Editing a nanobody against Immunity protein 50

An isoleucine on a strand near the C-terminus of Immunity protein 50, from Actinomycetes, offers a branched, nonpolar side chain to a binder, at a site that also includes acidic and basic residues. The binder here is a 115-residue nanobody. All structures and effects on binding described below are computed, and none has been measured.

Target sequence, possibly a single domain of the protein: MHERSVLAIEFPLRMDRQFQLWSYQVSHRVLLLRSNITRDATSRVDLMFRSVSAMELRSRYEWISVDLASDSRREQLSSLGVEVAAGAHLFSIESAFPGAGYVVAGSFYYAEDDMDYGQPSSIDHPELAHRQISSGEFG

Starting nanobody sequence: QLQLVESGGGLVQAGGSMRLSCAASRNADILAYGWHRQAPGKQRELVAKITKYVTLYADSVKGRFTISRDNTKNTVYLQMNSLKVEDTAVYYCAALERESRRQYWGQGTQVTVSS

Structure prediction before any mutation:
């Protein structure tokens, strides 16, 4: 039986690199935001939300900050009908633009790896875990 | 070959503080530094990791330990505060080098926390 220490994500998780909305998979309601390797970025970074029940996103972010939403942000979104069920969390997304977004999800994962453009995420492919440079989770 | 040399370990009373250092033998492009620890009879566990983008901690040390790096000195540090007897272990530095894609390990340094 192999056991690995699981590292916790510290919020806000701020990354000064470009991210794209990469995919949303209906199965298990999985949202993936990705920043691929570039000449200025020597690793790939995946941000994955699971059990997503609501979201408002941009298709691209020049930089991203993911945080647990403040009480005031939660109240604001509640007044617009965004509910956060027991066991779910409200994540605020910040970037260079006002109204950058939010995600309501059961869990949130981060991985930095050495995978190429378009290759599967190392987060939900255990056979690729050895390619990870760092990883963390919340939820 | 990249060599990592830990220093700063020793004996400390519970509640105390200690700072570990890990110096790399050459100027290398390091994707991630990690601190791991292994207590007697236990499996080695990752305690903290630092990359260009993030610092990450095991729940057991969050709020008490701080990892940092100084790229001009090719050194990574672990500041350990509010030490507990349970923190007693051999602490190992690890570095993942971009060019070789290999993870290198130090020889370890003993940290003993007495009550």
């Amino acid at each position: 039986m192999h056991e690995r220490s699981v590292l916790a994500i510290e919020f806000p998780l701020r990354m000064d690199r470009q991210f794209q909305l990469w995919s949303y998979q209906v199965s298990h309601r999985v949202l993936l935001l990705r920043s691929n390797i570039t000449r200025d970025a020597t690793s790939r970074v995946d941000l994955m939300f699971r059990s997503v029940s609501a979201m408002e996103l941009r298709s691209r972010y020049e930089w991203i900050s993911v945080d647990l939403a403040s009480d005031s942000r939660r109240e604001q979104l509640s007044s617009l009908g965004v509910e956060v069920a027991a066991g779910a969390h409200l994540f605020s997304i910040e970037s260079a633009f006002p109204g950058a977004g939010y995600v309501v999800a059961g869990s949130f994962y981060y991985a930095e790896d050495d995978m190429d453009y378009g290759q599967p995420s190392s987060i939900d492919h255990p056979e690729l875990a050895h390619r990870q440079i760092s990883s963390g989770e919340f939820g | 070959q990249l060599q990592l040399v830990e220093s700063g370990g020793g004996l400390v009373q519970a509640g105390g503080s200690m700072r570990l250092s890990c110096a790399a033998s050459r100027n290398a492009d390091i994707l991630a530094y990690g601190w791991h620890r292994q207590a007697p009879g236990k499996q080695r566990e990752l305690v903290a990791k630092i990359t260009k983008y993030v610092t990450l901690y095991a729940d057991s040390v969050k709020g008490r330990f701080t990892i940092s790096r100084d790229n001009t000195k090719n050194t990574v540090y672990l500041q350990m505060n509010s030490l507990k007897v349970e923190d007693t272990a051999v602490y190992y530095c690890a570095a993942l080098e971009r060019e070789s894609r290999r993870q290198y390990w130090g020889q370890g340094t003993q940290v003993t926390v007495s009550s």

Residues are numbered sequentially along each chain, without an antibody numbering scheme. The isoleucine is target Ile133, and in the starting model all three of the nanobody's binding loops (CDR1, CDR2 and CDR3) reach it. Each step edits the best design so far.

Step 1 puts phenylalanine in place of Leu31 in CDR1 and isoleucine in place of Leu56 in CDR2. The variant greatly underperforms the starting design in silico. Binder Leu31 originally rests on target Ile133, and Leu56 on target Leu7 and Ser135, but the edited nanobody cannot be placed reliably. Both replacements are hydrophobic, which suggests a problem of shape at one position or both.

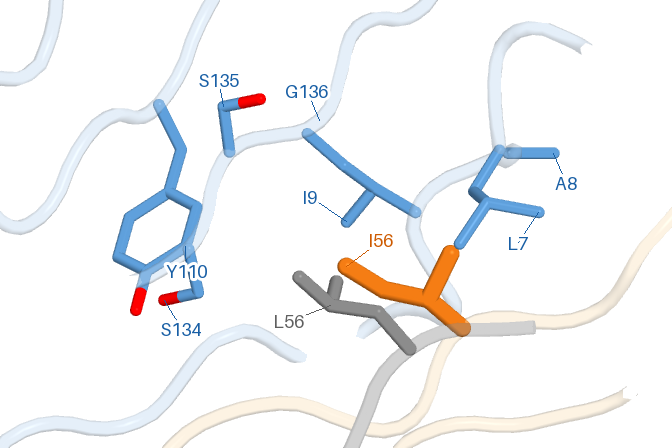
Isoleucine in place of Leu56 near target Leu7, Tyr110 and Ser135, with the old side chain gray, the new one orange and target residues blue. Dashes in these pictures mark polar contacts in a single prediction; some don't hold up in repeat predictions, and the text doesn't count them.

With isoleucine in place of Ala58 in CDR2 and threonine in place of Arg101 in CDR3, step 2 underperforms in silico. Binder Ala58 grazes target Leu7, and the larger isoleucine only brushes Ser5, Val6 and Leu7. Threonine gives up the arginine's salt bridge to target Asp114 and finds no lasting partner. That loss is a plausible cause, although the edits are not tested separately.

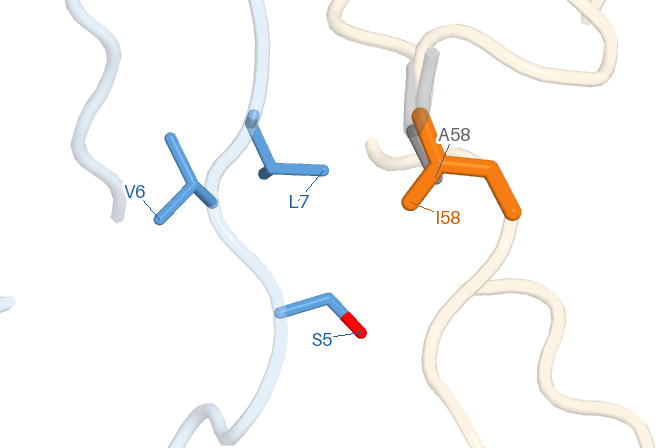
Isoleucine in place of Ala58, beside target Ser5, Val6 and Leu7.

Step 3 combines methionine in place of Lys49 with tyrosine in place of Leu56, both in CDR2, and underperforms by a wide margin in silico. Binder Lys49 donates a hydrogen bond to the backbone of target Ile133 and lies against Ser134. Methionine cannot supply that bond, and tyrosine may crowd target Leu7, but there is no dependable model of the complex to decide between these explanations.

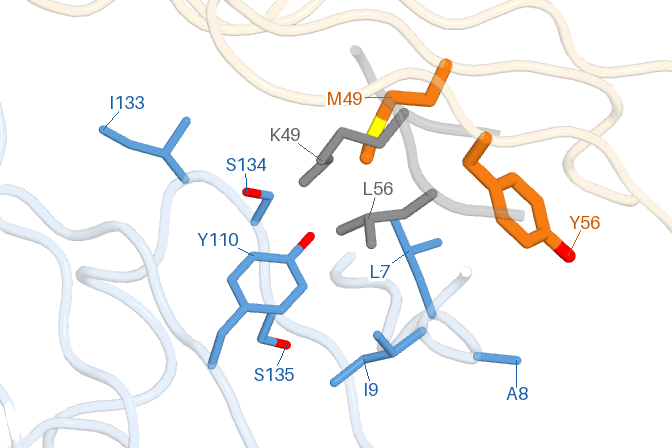
Methionine in place of Lys49 and tyrosine in place of Leu56, with target Leu7, Ile133, Ser134 and Ser135.

Valine in place of Leu56 is the only edit in step 4, and in silico it underperforms severely. No convincing bound arrangement remains. Valine is shorter and branches next to the backbone, so it probably cannot fill the space that leucine occupies against target Leu7 and Ser135.

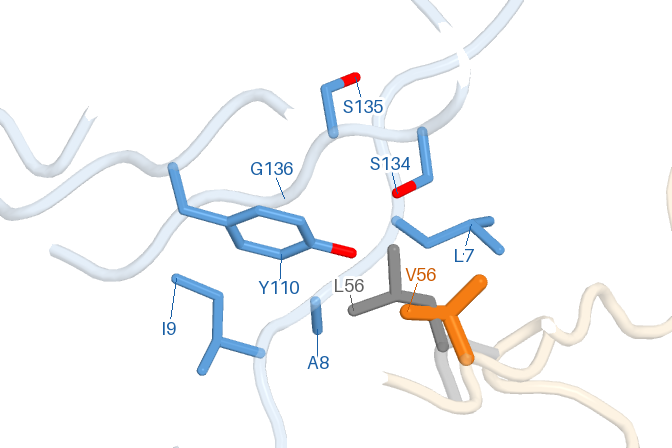
Valine in place of Leu56, near target Leu7, Tyr110 and Ser135.

Step 5, with phenylalanine in place of Tyr53 in CDR2, underperforms in silico. The ring still lies against target Met15, Arg17 and Glu112, but removing the hydroxyl costs the hydrogen bond to Arg17. A new contact between binder Val54 and target Met15 apparently does not compensate.

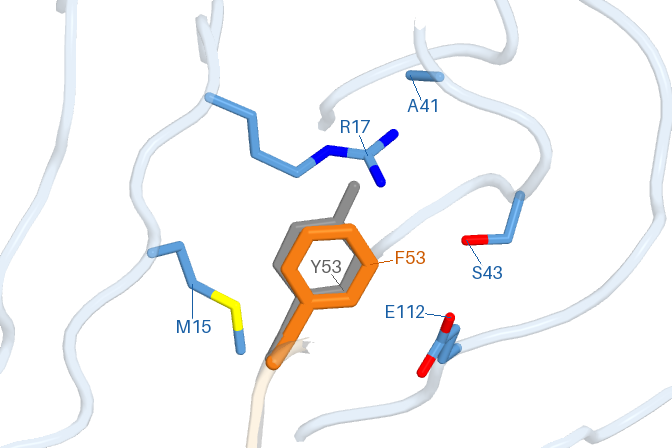
Phenylalanine in place of Tyr53, among target Met15, Arg17 and Glu112.

Step 6 introduces tryptophan in place of Leu56. This variant underperforms the starting design in silico. The indole keeps contact with target Leu7 but loses Ser135, while binder Leu46 and Lys49 leave target Leu7 and Ser134, respectively. Binder Lys62 gains a salt bridge to target Glu10, and binder Leu96 reaches target His2. The bulky ring seems to be accommodated at the expense of nearby packing.

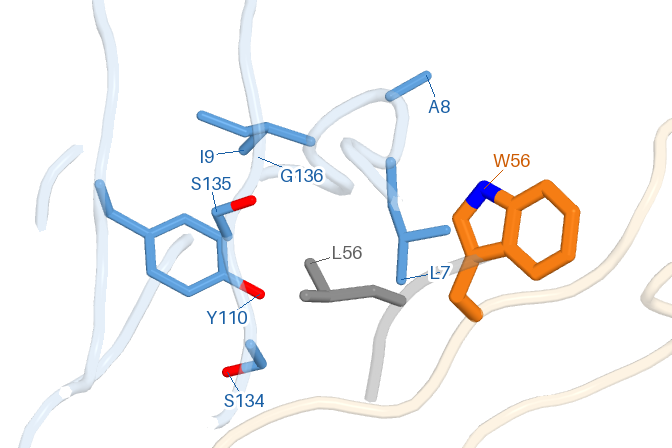
Tryptophan in place of Leu56, with target Leu7, Ser134 and Ser135.

Step 7 puts leucine in place of Tyr53 and outperforms the starting design in silico. Leucine touches target Glu112 but gives up Met15 and Arg17, including the hydrogen bond, while binder Thr51 gains contact with target Ile133. Set beside step 5, this suggests that an aromatic ring here benefits from its hydroxyl, but that a smaller aliphatic group lets the loop settle better than either ring. Leu53 is carried forward.

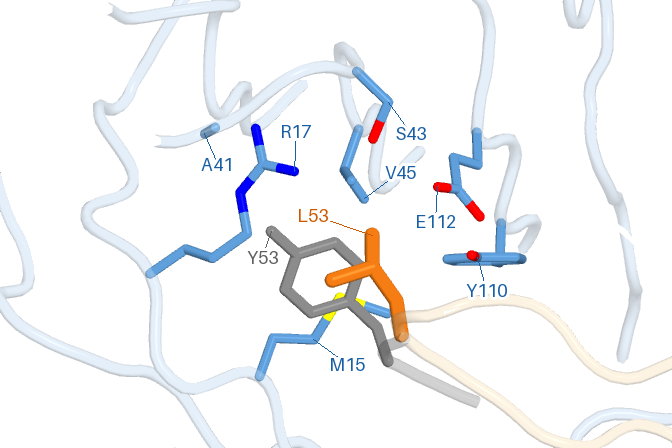
Leucine in place of Tyr53, near target Met15, Arg17, Tyr110 and Glu112.

In step 8, CDR2 receives tyrosine in place of Lys49 and tryptophan in place of Thr51. The pair greatly underperforms the best design so far in silico. The original residues form hydrogen bonds to the backbone of target Ile133 and to Glu112, respectively, and without them the binding geometry is uncertain. Large rings may be too much for this polar patch, though neither edit can be singled out.

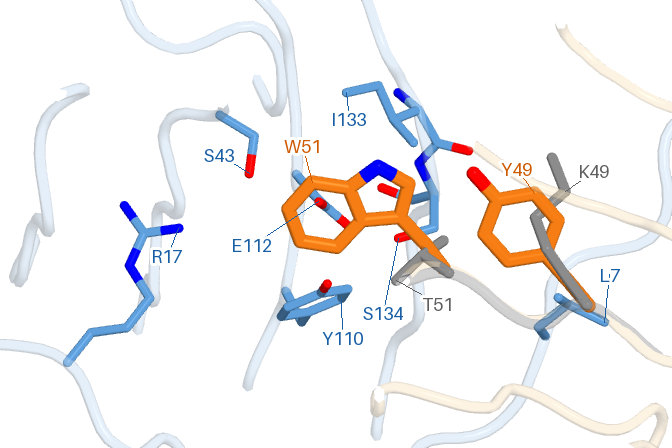
Tyrosine in place of Lys49 and tryptophan in place of Thr51, overlaid on the earlier design's pose beside target Glu112, Ile133 and Ser134.

Phenylalanine in place of Tyr57, the CDR2 edit of step 9, outperforms in silico and is kept. This position forms a main-chain hydrogen bond with the backbone of target Ala8, whichever ring it carries. Binder Arg44, in the framework, now meets target Glu3, but the local contacts do not explain why losing the hydroxyl helps.

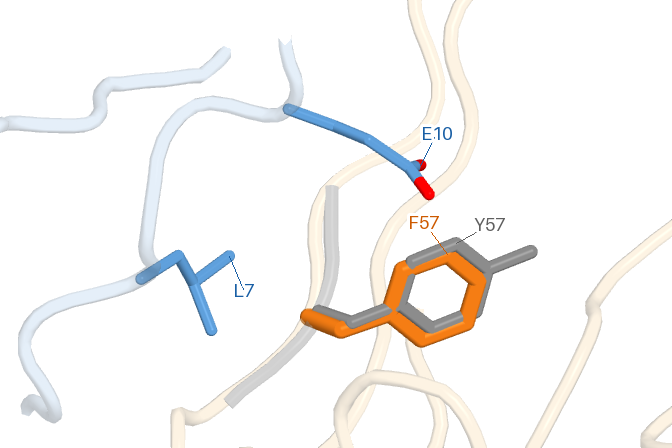
Phenylalanine in place of Tyr57, with target Leu7 and Glu10.

Step 10 has alanine in place of Leu53 and underperforms heavily in silico. Alanine still touches target Glu112 and adds a backbone hydrogen bond to it, but the nanobody shifts. Binder Lys52 picks up target Thr42, Ser43 and Glu112, while binder Arg44 and Leu46 lose their hold on target Glu3 and binder Lys49 leaves target Ser134. Leucine's moderate bulk may help set the orientation of the whole binder.

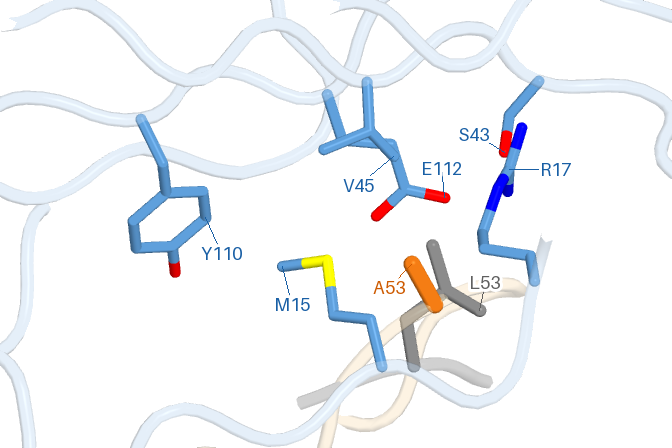
Alanine in place of Leu53, near target Ser43, Tyr110 and Glu112.

With glutamine in place of Leu96 in CDR3, step 11 roughly matches the best design so far in silico. Leucine sits against target Ile133, whereas glutamine only skims Gln132 and Ile133, so this particular hydrophobic contact seems to contribute little. Leu96 stays.

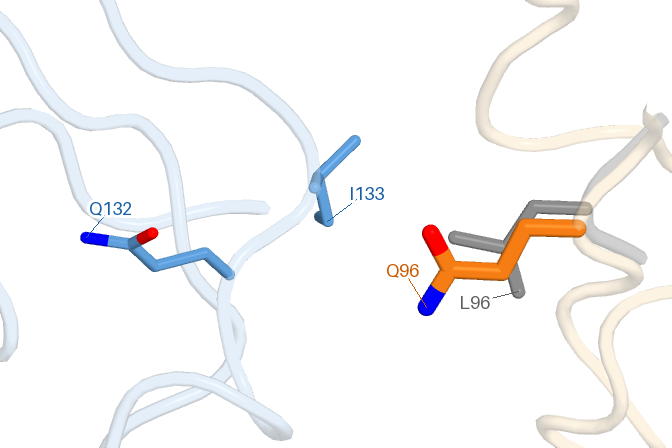
Glutamine in place of Leu96, beside target Gln132 and Ile133.

Step 12 pairs glycine in place of Ala32 in CDR1 with arginine in place of Leu56. In silico the variant underperforms by a large margin, and it has no reliable placement on the target. Before the edits, binder Ala32 lightly touches target Ile133, and Leu56 nestles against target Leu7, Tyr110 and Ser135. A charge in that largely nonpolar space is probably costly, though glycine may also loosen CDR1.

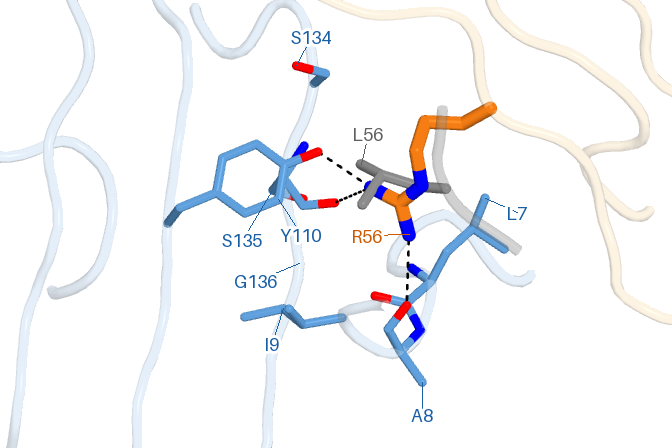
Arginine in place of Leu56, among target Leu7, Tyr110 and Ser135.

Histidine in place of Thr55 in CDR2 leaves step 13 about level in silico. Neither side chain makes a persistent contact with the target, which fits the lack of effect. The edit is not kept.

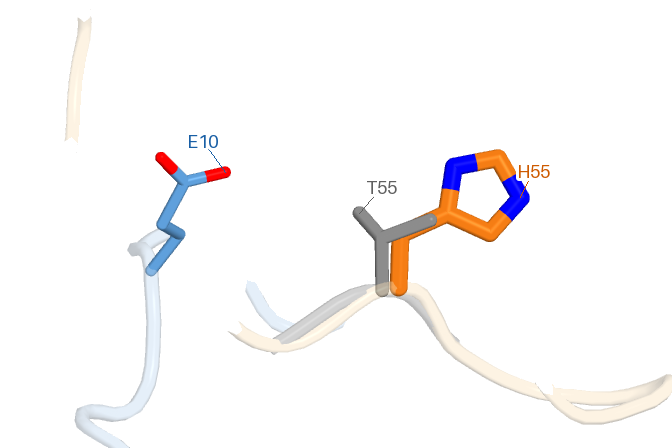
Histidine in place of Thr55, with target Glu10.

Step 14 puts histidine in place of Arg101, and the result underperforms in silico. Arginine forms a salt bridge with target Asp114, though it also lies near the like charge of target Arg131. The mostly neutral histidine avoids that repulsion but offers Asp114 only a hydrogen bond, apparently a poor exchange.

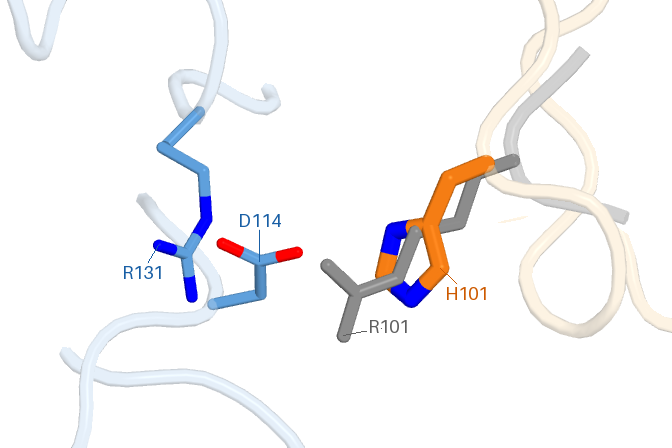
Histidine in place of Arg101, near target Asp114 and Arg131.

Methionine in place of Leu56, in step 15, greatly underperforms in silico. It touches the same target residues as leucine, namely Leu7, Tyr110 and Ser135, so the local contacts do not account for the drop. Elsewhere, binder Leu53 gains target Arg17, while binder Arg44 and the backbone of Leu46 lose target Glu3. The flexible, unbranched chain may seat the nanobody less precisely.

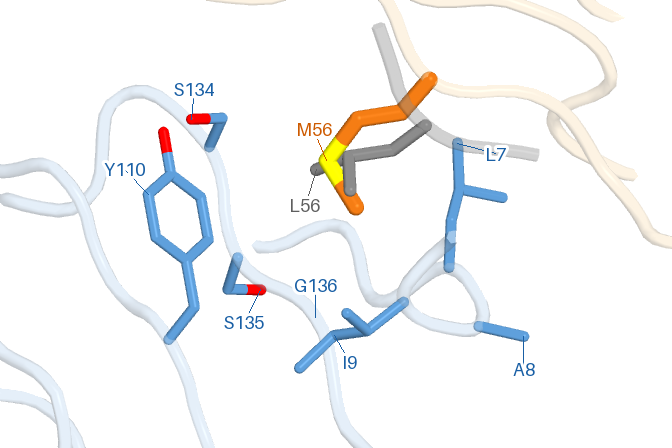
Methionine in place of Leu56, beside target Leu7, Tyr110 and Ser135.

Step 16 brings serine in place of Thr51 and phenylalanine in place of Arg101. Together they outperform the best design so far in silico, and both are carried forward. Serine keeps the hydrogen bond to target Glu112 but no longer touches Ile133, and binder Lys49 loses its bond to that residue's backbone. Phenylalanine lies against target Asp114, Arg131 and Ile133. Broader packing without charge repulsion may outweigh the lost salt bridge, but the gain can be credited only to the pair.

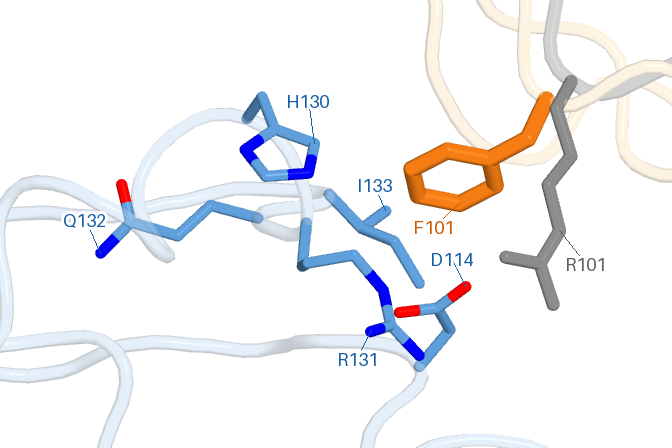
Phenylalanine in place of Arg101, among target Asp114, Arg131 and Ile133.

Step 17 puts tyrosine in place of Phe57 and underperforms in silico. The main-chain hydrogen bond to target Ala8 is unchanged. The preference for phenylalanine agrees with step 9, and again the contacts leave it unexplained.

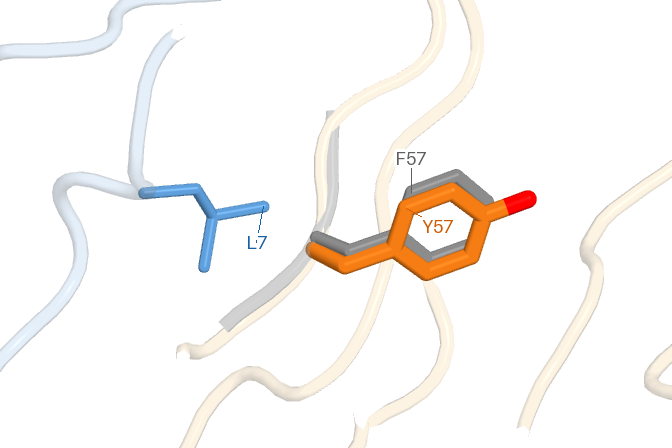
Tyrosine in place of Phe57, beside target Leu7.

The best design overall is that of step 16, which far outperforms the starting nanobody in silico. It carries Ser51, Leu53, Phe57 and Phe101, and its interface is predicted with confidence.

Final nanobody sequence: QLQLVESGGGLVQAGGSMRLSCAASRNADILAYGWHRQAPGKQRELVAKISKLVTLFADSVKGRFTISRDNTKNTVYLQMNSLKVEDTAVYYCAALERESFRQYWGQGTQVTVSS

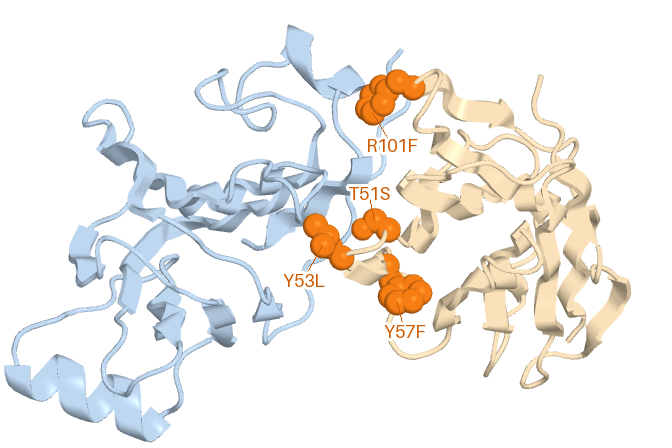
The whole final complex, with the target pale blue, the binder pale orange and the side chains that differ from the start as orange spheres.

The predictions favor an interface built around CDR2. Binder position 56 calls for leucine against target Leu7, Tyr110 and Ser135, since shorter, unbranched and bulkier replacements each underperform. Position 53 favors a medium-sized aliphatic side chain against target Glu112 over a ring or alanine, and a small hydroxyl-bearing residue at 51 hydrogen-bonds to the same glutamate. Position 57 pairs its backbone with target Ala8 and does better as phenylalanine than as tyrosine.

Around this core, binder Leu31 covers target Ile133, Lys49 rests on target Ser134, and Arg44 forms a salt bridge with target Glu3. Position 101 fares best as phenylalanine spanning target Asp114, Arg131 and Ile133, at least alongside Ser51, while positions 55 and 96 tolerate the edits tried. The predictions advise against replacing Leu56, installing large rings at 49 and 51 together, or giving up the salt bridge at 101 without gaining packing in return.